# Designing a minibinder against a bacterial four helix bundle protein

The target is a four helix bundle protein from bacteria.

Target sequence: MTYERFEDLPVWKAAIDLAERIYALTEKTPFSRKYSLRDQLERATLSISNNVAEGFERGTTQELLTFLYIARGSAGEVRSILCFIERLKAFQDLKSEISNLKSQAESISRQLRAWADSLQNSDIKGQRYLNEKEKRLVQSKKKRDEFVATLKNYQKPKD

Starting binder sequence: DDYYYFEFPTEHKGIRFDVSVIILPDGKYEVFVDSGKRSQFFIANNEDEGARITQETMERFSQ

Structure prediction before any mutation:
């Protein structure tokens, strides 16, 4: 799909959703006196969406790739901080929420990698690599069609 | 090793949604459902569960 604005990018929307959830998390009591920790987590989180937006606006593939890798780095930083705080007694009651946020940050990192890979994909790596990419694209389309069909079946009214 | 990624637009009760899905090597589905106003991320154990929760999410967002 082609996107005219970064606001329409699925990965940007996912990064914003993560940011909303991180900011809700950092309003909770374990963070109230941990100003440096809160600040680092919030900044790393916003850096994901901001670097996606900056790469999109720069207009060249090479610049976009650069900012996608920077955004992935920020997603890793978010996950690292969450891994740290989940080990702290003060955050025991938030472990489930933290685990979900870690999973979301990992998923965003995978989306950014998938996009970067698609931009770097070329004939340079030879015929064997191209055949494997084509097979993966075909399988992704088949998986999409299966998912859509199952979803439409669930949308049908019950008898 | 590798994962599959796909995205698609869909519609539920007159509301348009964008759905993004990653299928992990262990068969788990990472799903992001977005209506423009609301969004939901979740992990499902398989394709059927992913589709079911997606429908439930779209129904909830349409109320």
């Amino acid at each position: 799909m082609t996107y005219e604005r970064f606001e329409d990018l699925p990965v940007w929307k996912a990064a914003i959703d993560l940011a909303e959830r991180i900011y809700a998390l950092t309003e909770k009591t374990p963070f109230s006196r941990k100003y440096s920790l809160r600040d680092q987590l919030e900044r790393a989180t916003l850096s994901i969406s901001n670097n996606v937006a900056e790469g999109f606006e720069r207009g060249t593939t090479q610049e976009l790739l650069t900012f996608l890798y920077i955004a992935r780095g920020s997603a890793g930083e978010v996950r690292s901080i969450l891994c740290f705080i989940e080990r702290l007694k003060a955050f025991q009651d938030l472990k489930s929420e933290i685990s979900n946020l870690k999973s979301q940050a990992e998923s965003i990192s995978r989306q950014l990698r998938a996009w970067a890979d698609s931009l770097q994909n070329s004939d340079i790596k030879g015929q064997r690599y191209l055949n494997e990419k084509e097979k993966r694209l075909v399988q992704s389309k088949k998986k999409r069609d299966e998912f859509v069909a199952t979803l439409k079946n669930y949308q049908k009214p019950k008898d | 090793d590798d994962y599959y990624y796909f995205e698609f637009p869909t519609e539920h009760k007159g509301i348009r949604f964008d759905v993004s899905v990653i299928i992990l090597p262990d068969g788990k589905y990472e799903v992001f459902v977005d209506s423009g106003k609301r969004s939901q991320f979740f992990i499902a154990n398989n394709e059927d569960e992913g589709a079911r929760i997606t429908q439930e999410t779209m129904e909830r967002f349409s109320q």

All structures and binding outcomes here come from prediction, and none has been measured.

## The sheet face and the start of the binder helix

The first variant combines Glu30 to Ala with Ile43 to Leu, and it is predicted to bind far less strongly than the starting design, which remains the baseline. Glu30, on binder strand 3, hydrogen bonds to target Ser107 and forms a salt bridge with target Arg110, while Ile43, on strand 4, only grazes target Ser103. The variant cannot be placed reliably on the target. Alanine can supply neither polar interaction, making it the likelier cause, although the substitutions are not tested separately.

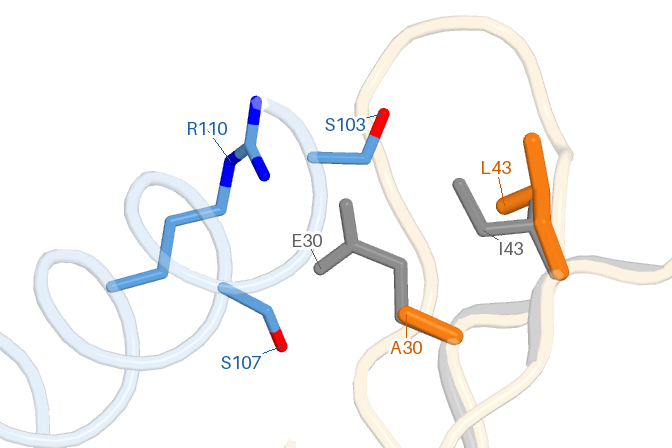
Glu30 to Ala and Ile43 to Leu overlaid on the baseline pose, with old side chains in gray, new ones in orange, and target Ser103, Ser107 and Arg110 in blue. Each close-up shows one of several predicted models, with close polar atoms joined by dashes; the text counts only contacts that most of the models share.

The binder bearing Pro9 to Tyr and Glu47 to Arg is predicted to engage the target more tightly than the baseline does. On the binder helix, Glu47 lies against target Phe147 and Thr150. Arg47 gives up a hydrogen bond to the Phe147 backbone but keeps both neighbors and adds a salt bridge to target Glu146, so a better charge match may explain the gain. Tyr9, on strand 1, brushes target Met1, where proline had no stable contact. Binder Glu11 and His12 lose their hydrogen bonds to target Gln155. Both substitutions carry forward.

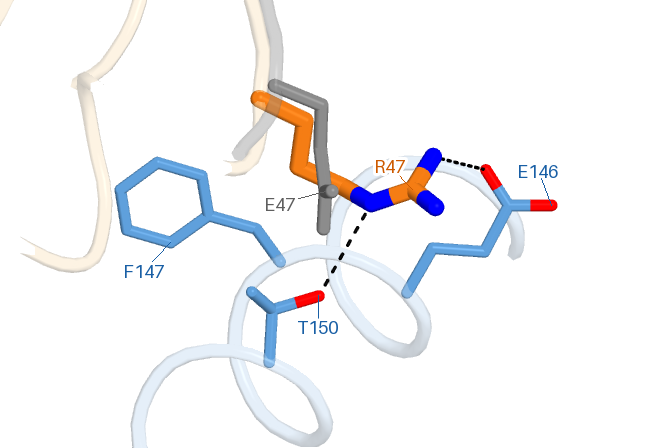
Glu47 to Arg beside target Glu146, Phe147 and Thr150.

With Phe6 to Trp and Phe32 to Asp included, the binder is expected to underperform the baseline by a wide margin. Phe6, on strand 1, rests against target Lys143, Arg144 and Phe147, and Phe32, on strand 3, covers target Lys13, Ala14 and Asp17. No dependable complex emerges, and the pair is dropped. Tryptophan may be too bulky for its site, while aspartate removes a broad nonpolar surface and could repel target Asp17.

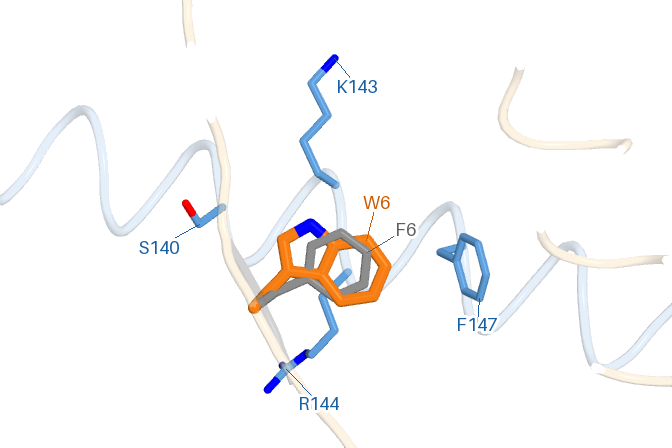
Phe6 to Trp overlaid on the baseline pose, with target Ser140, Lys143, Arg144 and Phe147.

For Phe41 to Leu with Met58 to Phe, the predicted verdict is a large loss. Phe41, on strand 4, lies across target Ser103, Gln104 and Ser107, and Met58, on the binder helix, meets target Leu151. The variant's binding position is too uncertain to read new contacts from. Leucine may cover the target helix less well than a flat ring, or the rigid Phe58 may fit poorly where methionine can flex. Neither is kept.

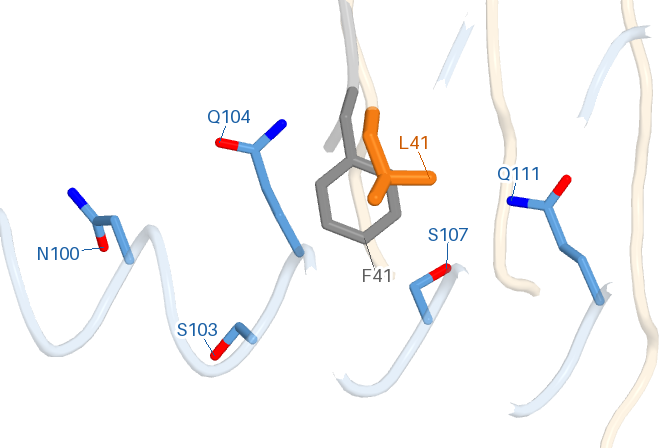
Phe41 to Leu near target Ser103, Gln104 and Ser107.

## The target's N-terminal region and the binder helix

Against this target, the variant with Glu7 to Leu and Thr54 to Glu is predicted to be a much worse binder than the baseline. Glu7, on strand 1, touches target Met1 and hydrogen bonds to target Tyr3, whereas Leu7 sits against target Pro10. Binder helix position 54 still contacts target Leu151, but now places a charge beside that nonpolar side chain, a plausible source of the penalty. Binder Tyr3 and Tyr4 also lose packing against target Arg113 and Arg136, respectively. The baseline stands.

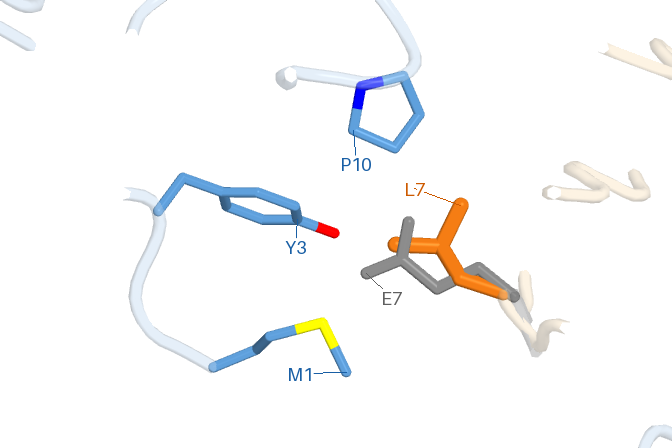
Glu7 to Leu with target Met1, Tyr3 and Pro10.

When binding is assessed for Asp1 to Glu with Glu7 to Ala, the variant is predicted to bind about as strongly as the baseline. The binder's first residue only skims target Arg113 in either form. Ala7 gives up the contacts with target Met1 and Tyr3 and lightly touches target Pro10 and Arg144. This suggests that the hydrogen bond from Glu7 contributes little. The pair is not adopted.

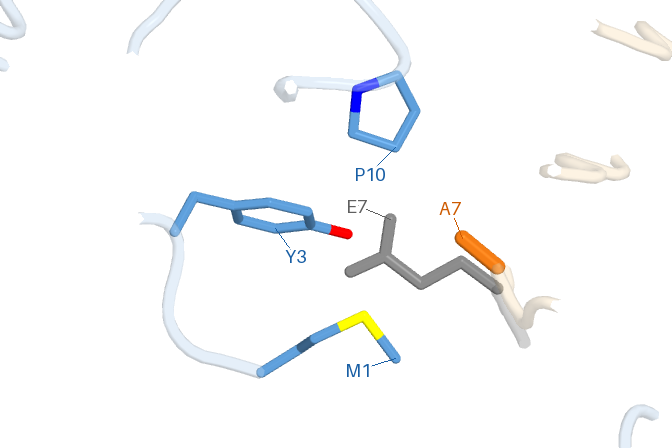
Glu7 to Ala with target Met1, Tyr3 and Pro10.

The binder bearing Glu7 to Arg and Asp48 to Glu is modelled as engaging the target far less tightly than the baseline does. Arg7 retains a hydrogen bond to target Tyr3 and reaches target Pro10. On the binder helix, Asp48 packs against and hydrogen bonds to target Tyr154, but the longer Glu48 makes only glancing contact there. That loss may be responsible, or arginine may be unwelcome on a target surface with several basic residues. Both substitutions are discarded.

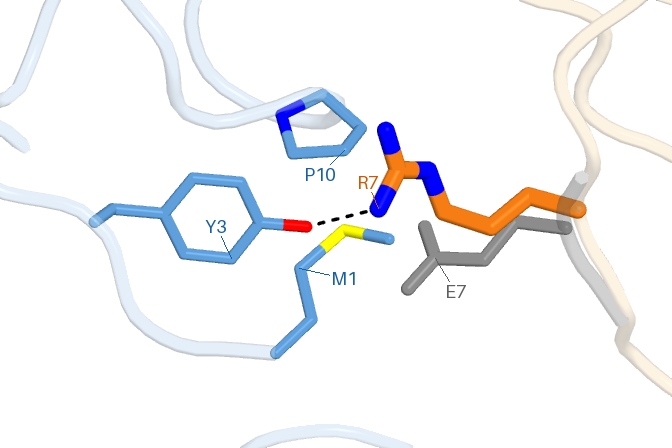
Glu7 to Arg with target Met1, Tyr3 and Pro10.

As long as Tyr9 to Val and Arg47 to Ser are included, the binder is expected to underperform the baseline. Val9 loses the faint contact with target Met1. Ser47 just reaches target Phe147, without arginine's salt bridge to target Glu146 or its hydrogen bond to target Thr150. Binder Glu11 and Met58 regain contact with target Gln155, apparently too little to compensate. The result fits a useful role for Arg47, though position 9 again changes with it. Tyr9 and Arg47 stay.

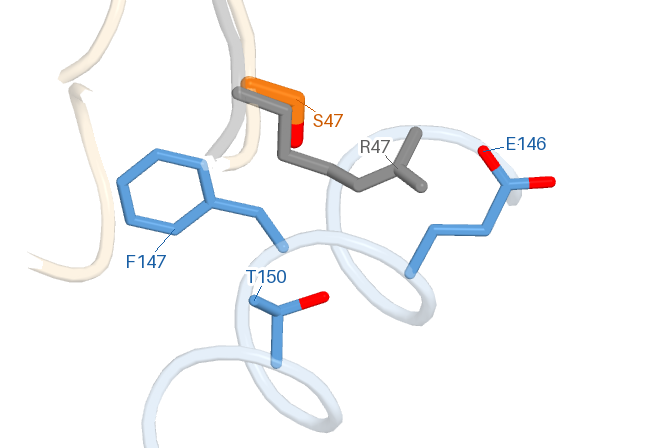
Arg47 to Ser beside target Glu146, Phe147 and Thr150.

For Glu7 to Val with Tyr29 to His, the computed verdict is a gain over the baseline. Val7 keeps the contact with target Met1 and trades the hydrogen bond to target Tyr3 for packing against target Pro10. Valine favors strands and suits a nonpolar neighbor such as proline, which may help here. His29, on strand 3, contacts target Phe147 as tyrosine did, so the contacts do not reveal its share. Both substitutions enter the baseline.

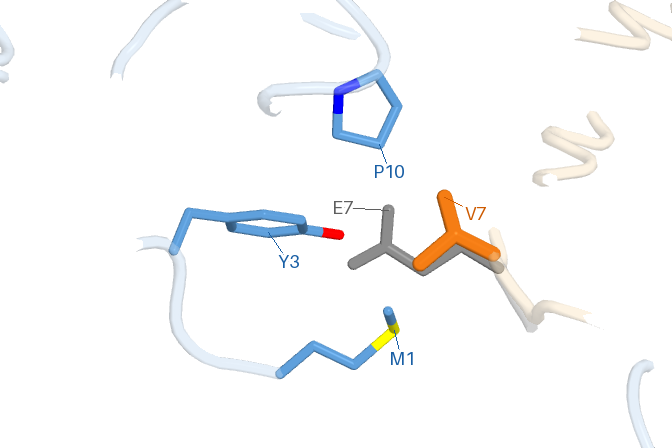
Glu7 to Val with target Met1, Tyr3 and Pro10.

## The aromatic residues of strands 1 and 4

Against this target, the variant with Phe6 to Met and Ile43 to Ala is a far worse predicted binder than the baseline. Met6 still lies along target Lys143 and Arg144 but no longer meets target Phe147, and Ala43 loses a marginal contact with target Ser103. The missing contact between aromatic rings seems the more important change. Binder Tyr4 and Ile22 pick up packing against target Ser140 and Ser107, respectively, but the variant is set aside.

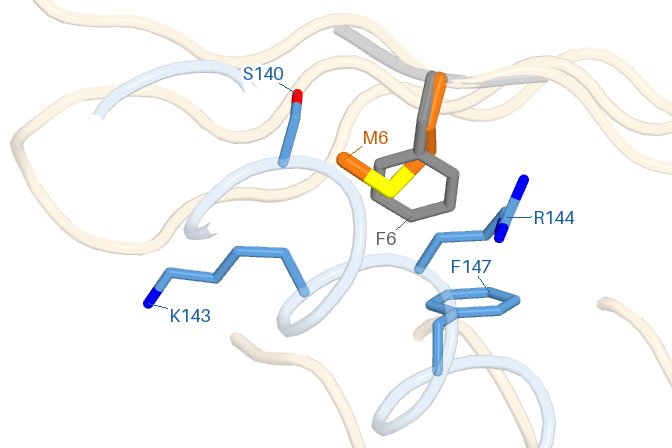
Phe6 to Met among target Ser140, Lys143, Arg144 and Phe147.

Binding is next assessed for Tyr4 to Ser with Phe6 to Tyr, and the variant is predicted to bind much less strongly than the baseline. Tyr4, on strand 1, spreads over target Arg136, Gln139 and Lys143, whereas the small Ser4 hardly reaches target Ser140 and Lys143. Tyr6 keeps the same partners as phenylalanine. Lost packing at position 4 is the visible difference, but the new hydroxyl at position 6 could also carry a cost. Neither substitution is retained.

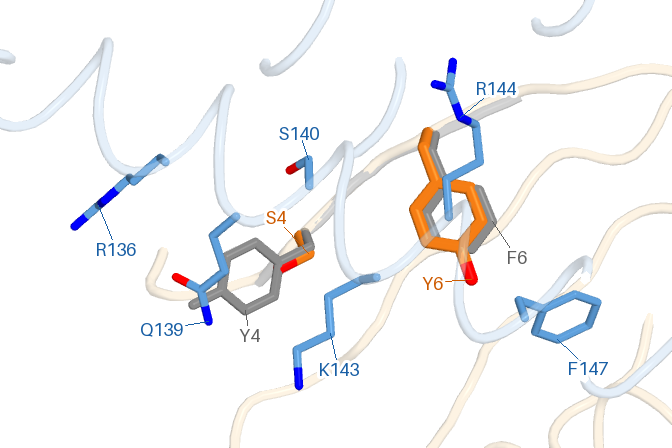
Tyr4 to Ser and Phe6 to Tyr with target Arg136, Gln139, Ser140, Lys143, Arg144 and Phe147.

The binder bearing Phe6 to Tyr and Phe41 to Tyr is predicted to engage the target far less tightly than the baseline does. Both rings keep their neighbors, and Tyr41 adds a hydrogen bond to the backbone of target Ser103. Binder Arg47 loses packing against target Thr150, but the contacts do not readily explain so large a drop. One or both hydroxyls may be costly to remove from water. The phenylalanines stay.

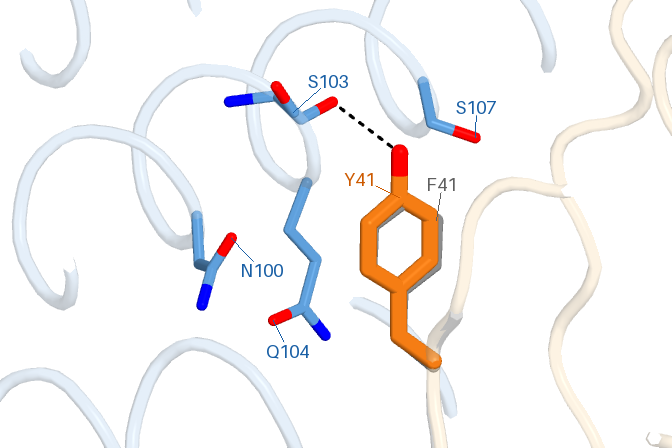
Phe41 to Tyr with target Asn100, Ser103, Gln104 and Ser107.

## The patches around target Lys13, Ser107 and Tyr154

With Asp34 to Ala and Gln55 to Asp included, the binder is expected to track the baseline closely. Ala34, on strand 3, gives up a salt bridge to target Lys13. On the binder helix, Asp55 stays against target Tyr154 but loses glutamine's packing and hydrogen bond with target Gln155, which binder Glu11 and Met58 now contact. The lost interactions may be dispensable or offset by the new ones. The baseline is unchanged.

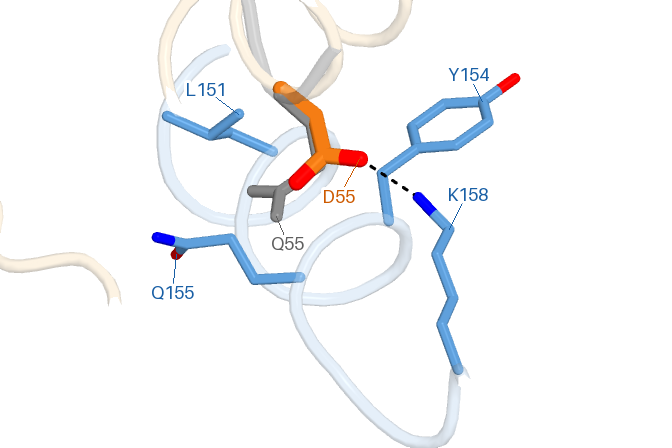
Gln55 to Asp near target Leu151, Tyr154, Gln155 and Lys158.

For Phe41 to His with Arg52 to Met, the modelled verdict is a large loss. His41 keeps the ring's neighbors and adds a hydrogen bond to target Ser107, while Met52, on the binder helix, leans on target Tyr154 as arginine did. Binder Tyr3 loses its hydrogen bond to the backbone of target Arg110. The local contacts offer little explanation, though a smaller, more polar ring may suit position 41 poorly. The pair is dropped.

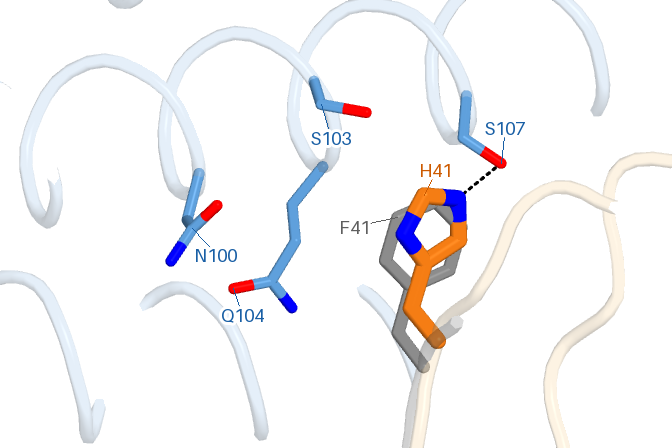
Phe41 to His with target Asn100, Ser103, Gln104 and Ser107.

Against this target, the variant with Phe32 to Ala and Phe41 to Arg is predicted to be a much poorer binder than the baseline. It yields no trustworthy bound arrangement and is not kept. Alanine removes the ring covering target Lys13, Ala14 and Asp17, and arginine replaces the ring on target Ser103, Gln104 and Ser107 with a flexible, charged chain. Together they probably strip too much nonpolar surface from the binder's sheet.

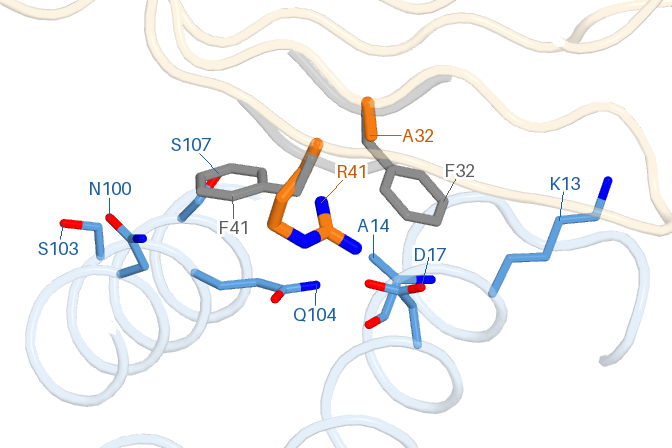
Phe32 to Ala and Phe41 to Arg overlaid on the baseline pose, with target Lys13, Ala14, Asp17, Ser103, Gln104 and Ser107.

When binding is assessed for Asp18 to Met with Gln55 to Phe, the variant is predicted to bind more strongly than the baseline. On strand 2, Met18 exchanges a salt bridge with target Lys13 for packing against target Pro10. Phe55 loses glutamine's hydrogen bond but lays a ring against target Tyr154 and Gln155. Binder Glu11 and His12 recover their hydrogen bonds to that same Gln155, and binder Tyr4 again meets target Ser140. Added nonpolar contact at either substituted site could account for the gain, and both substitutions are kept.

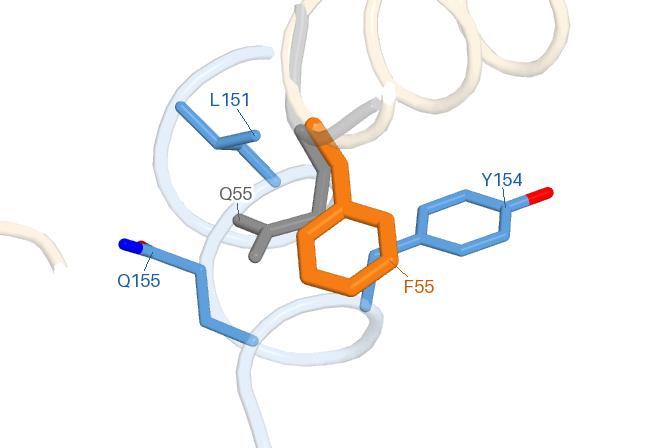
Gln55 to Phe beside target Leu151, Tyr154 and Gln155.

## The whole interface

The best design overall carries Glu7 to Val, Pro9 to Tyr, Asp18 to Met, Tyr29 to His, Glu47 to Arg and Gln55 to Phe. It is predicted to bind far better than the starting design, and its interface is modelled with confidence.

Final binder sequence: DDYYYFVFYTEHKGIRFMVSVIILPDGKHEVFVDSGKRSQFFIANNRDEGARITFETMERFSQ

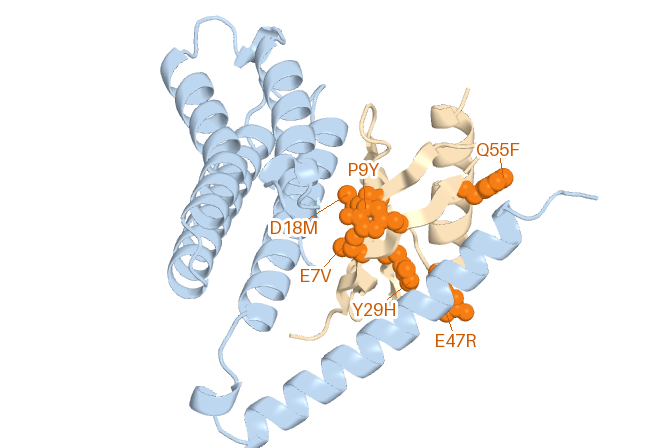
The whole final complex, with the target in pale blue, the binder in pale orange and side chains that differ from the start as orange spheres.

The predictions favor a binder sheet that presents phenylalanine to the target's helices: Phe6 against target Lys143, Arg144 and Phe147, Phe32 against target Lys13, Ala14 and Asp17, and Phe41 against target Ser103, Gln104 and Ser107. They also support keeping binder Tyr4 along target Arg136 and Gln139, Glu30 paired with target Arg110, and Asp48 bonded to target Tyr154. Binder Phe8 and Ala51 cover target Phe147 and Leu151 in the model but are never varied.

Around these positions, the predictions favor nonpolar Val7 and Met18 near target Pro10, a long positive side chain at binder position 47 for target Glu146, and an aromatic ring at binder position 55 for target Tyr154. They disfavor replacing binder Phe6, Phe32 or Phe41, even with the other aromatics tried at 6 and 41, as well as shortening Tyr4, Glu30 or Arg47, lengthening Asp48, or placing an acid against target Leu151. Because substitutions always come in pairs, each of these preferences for a single position remains an inference.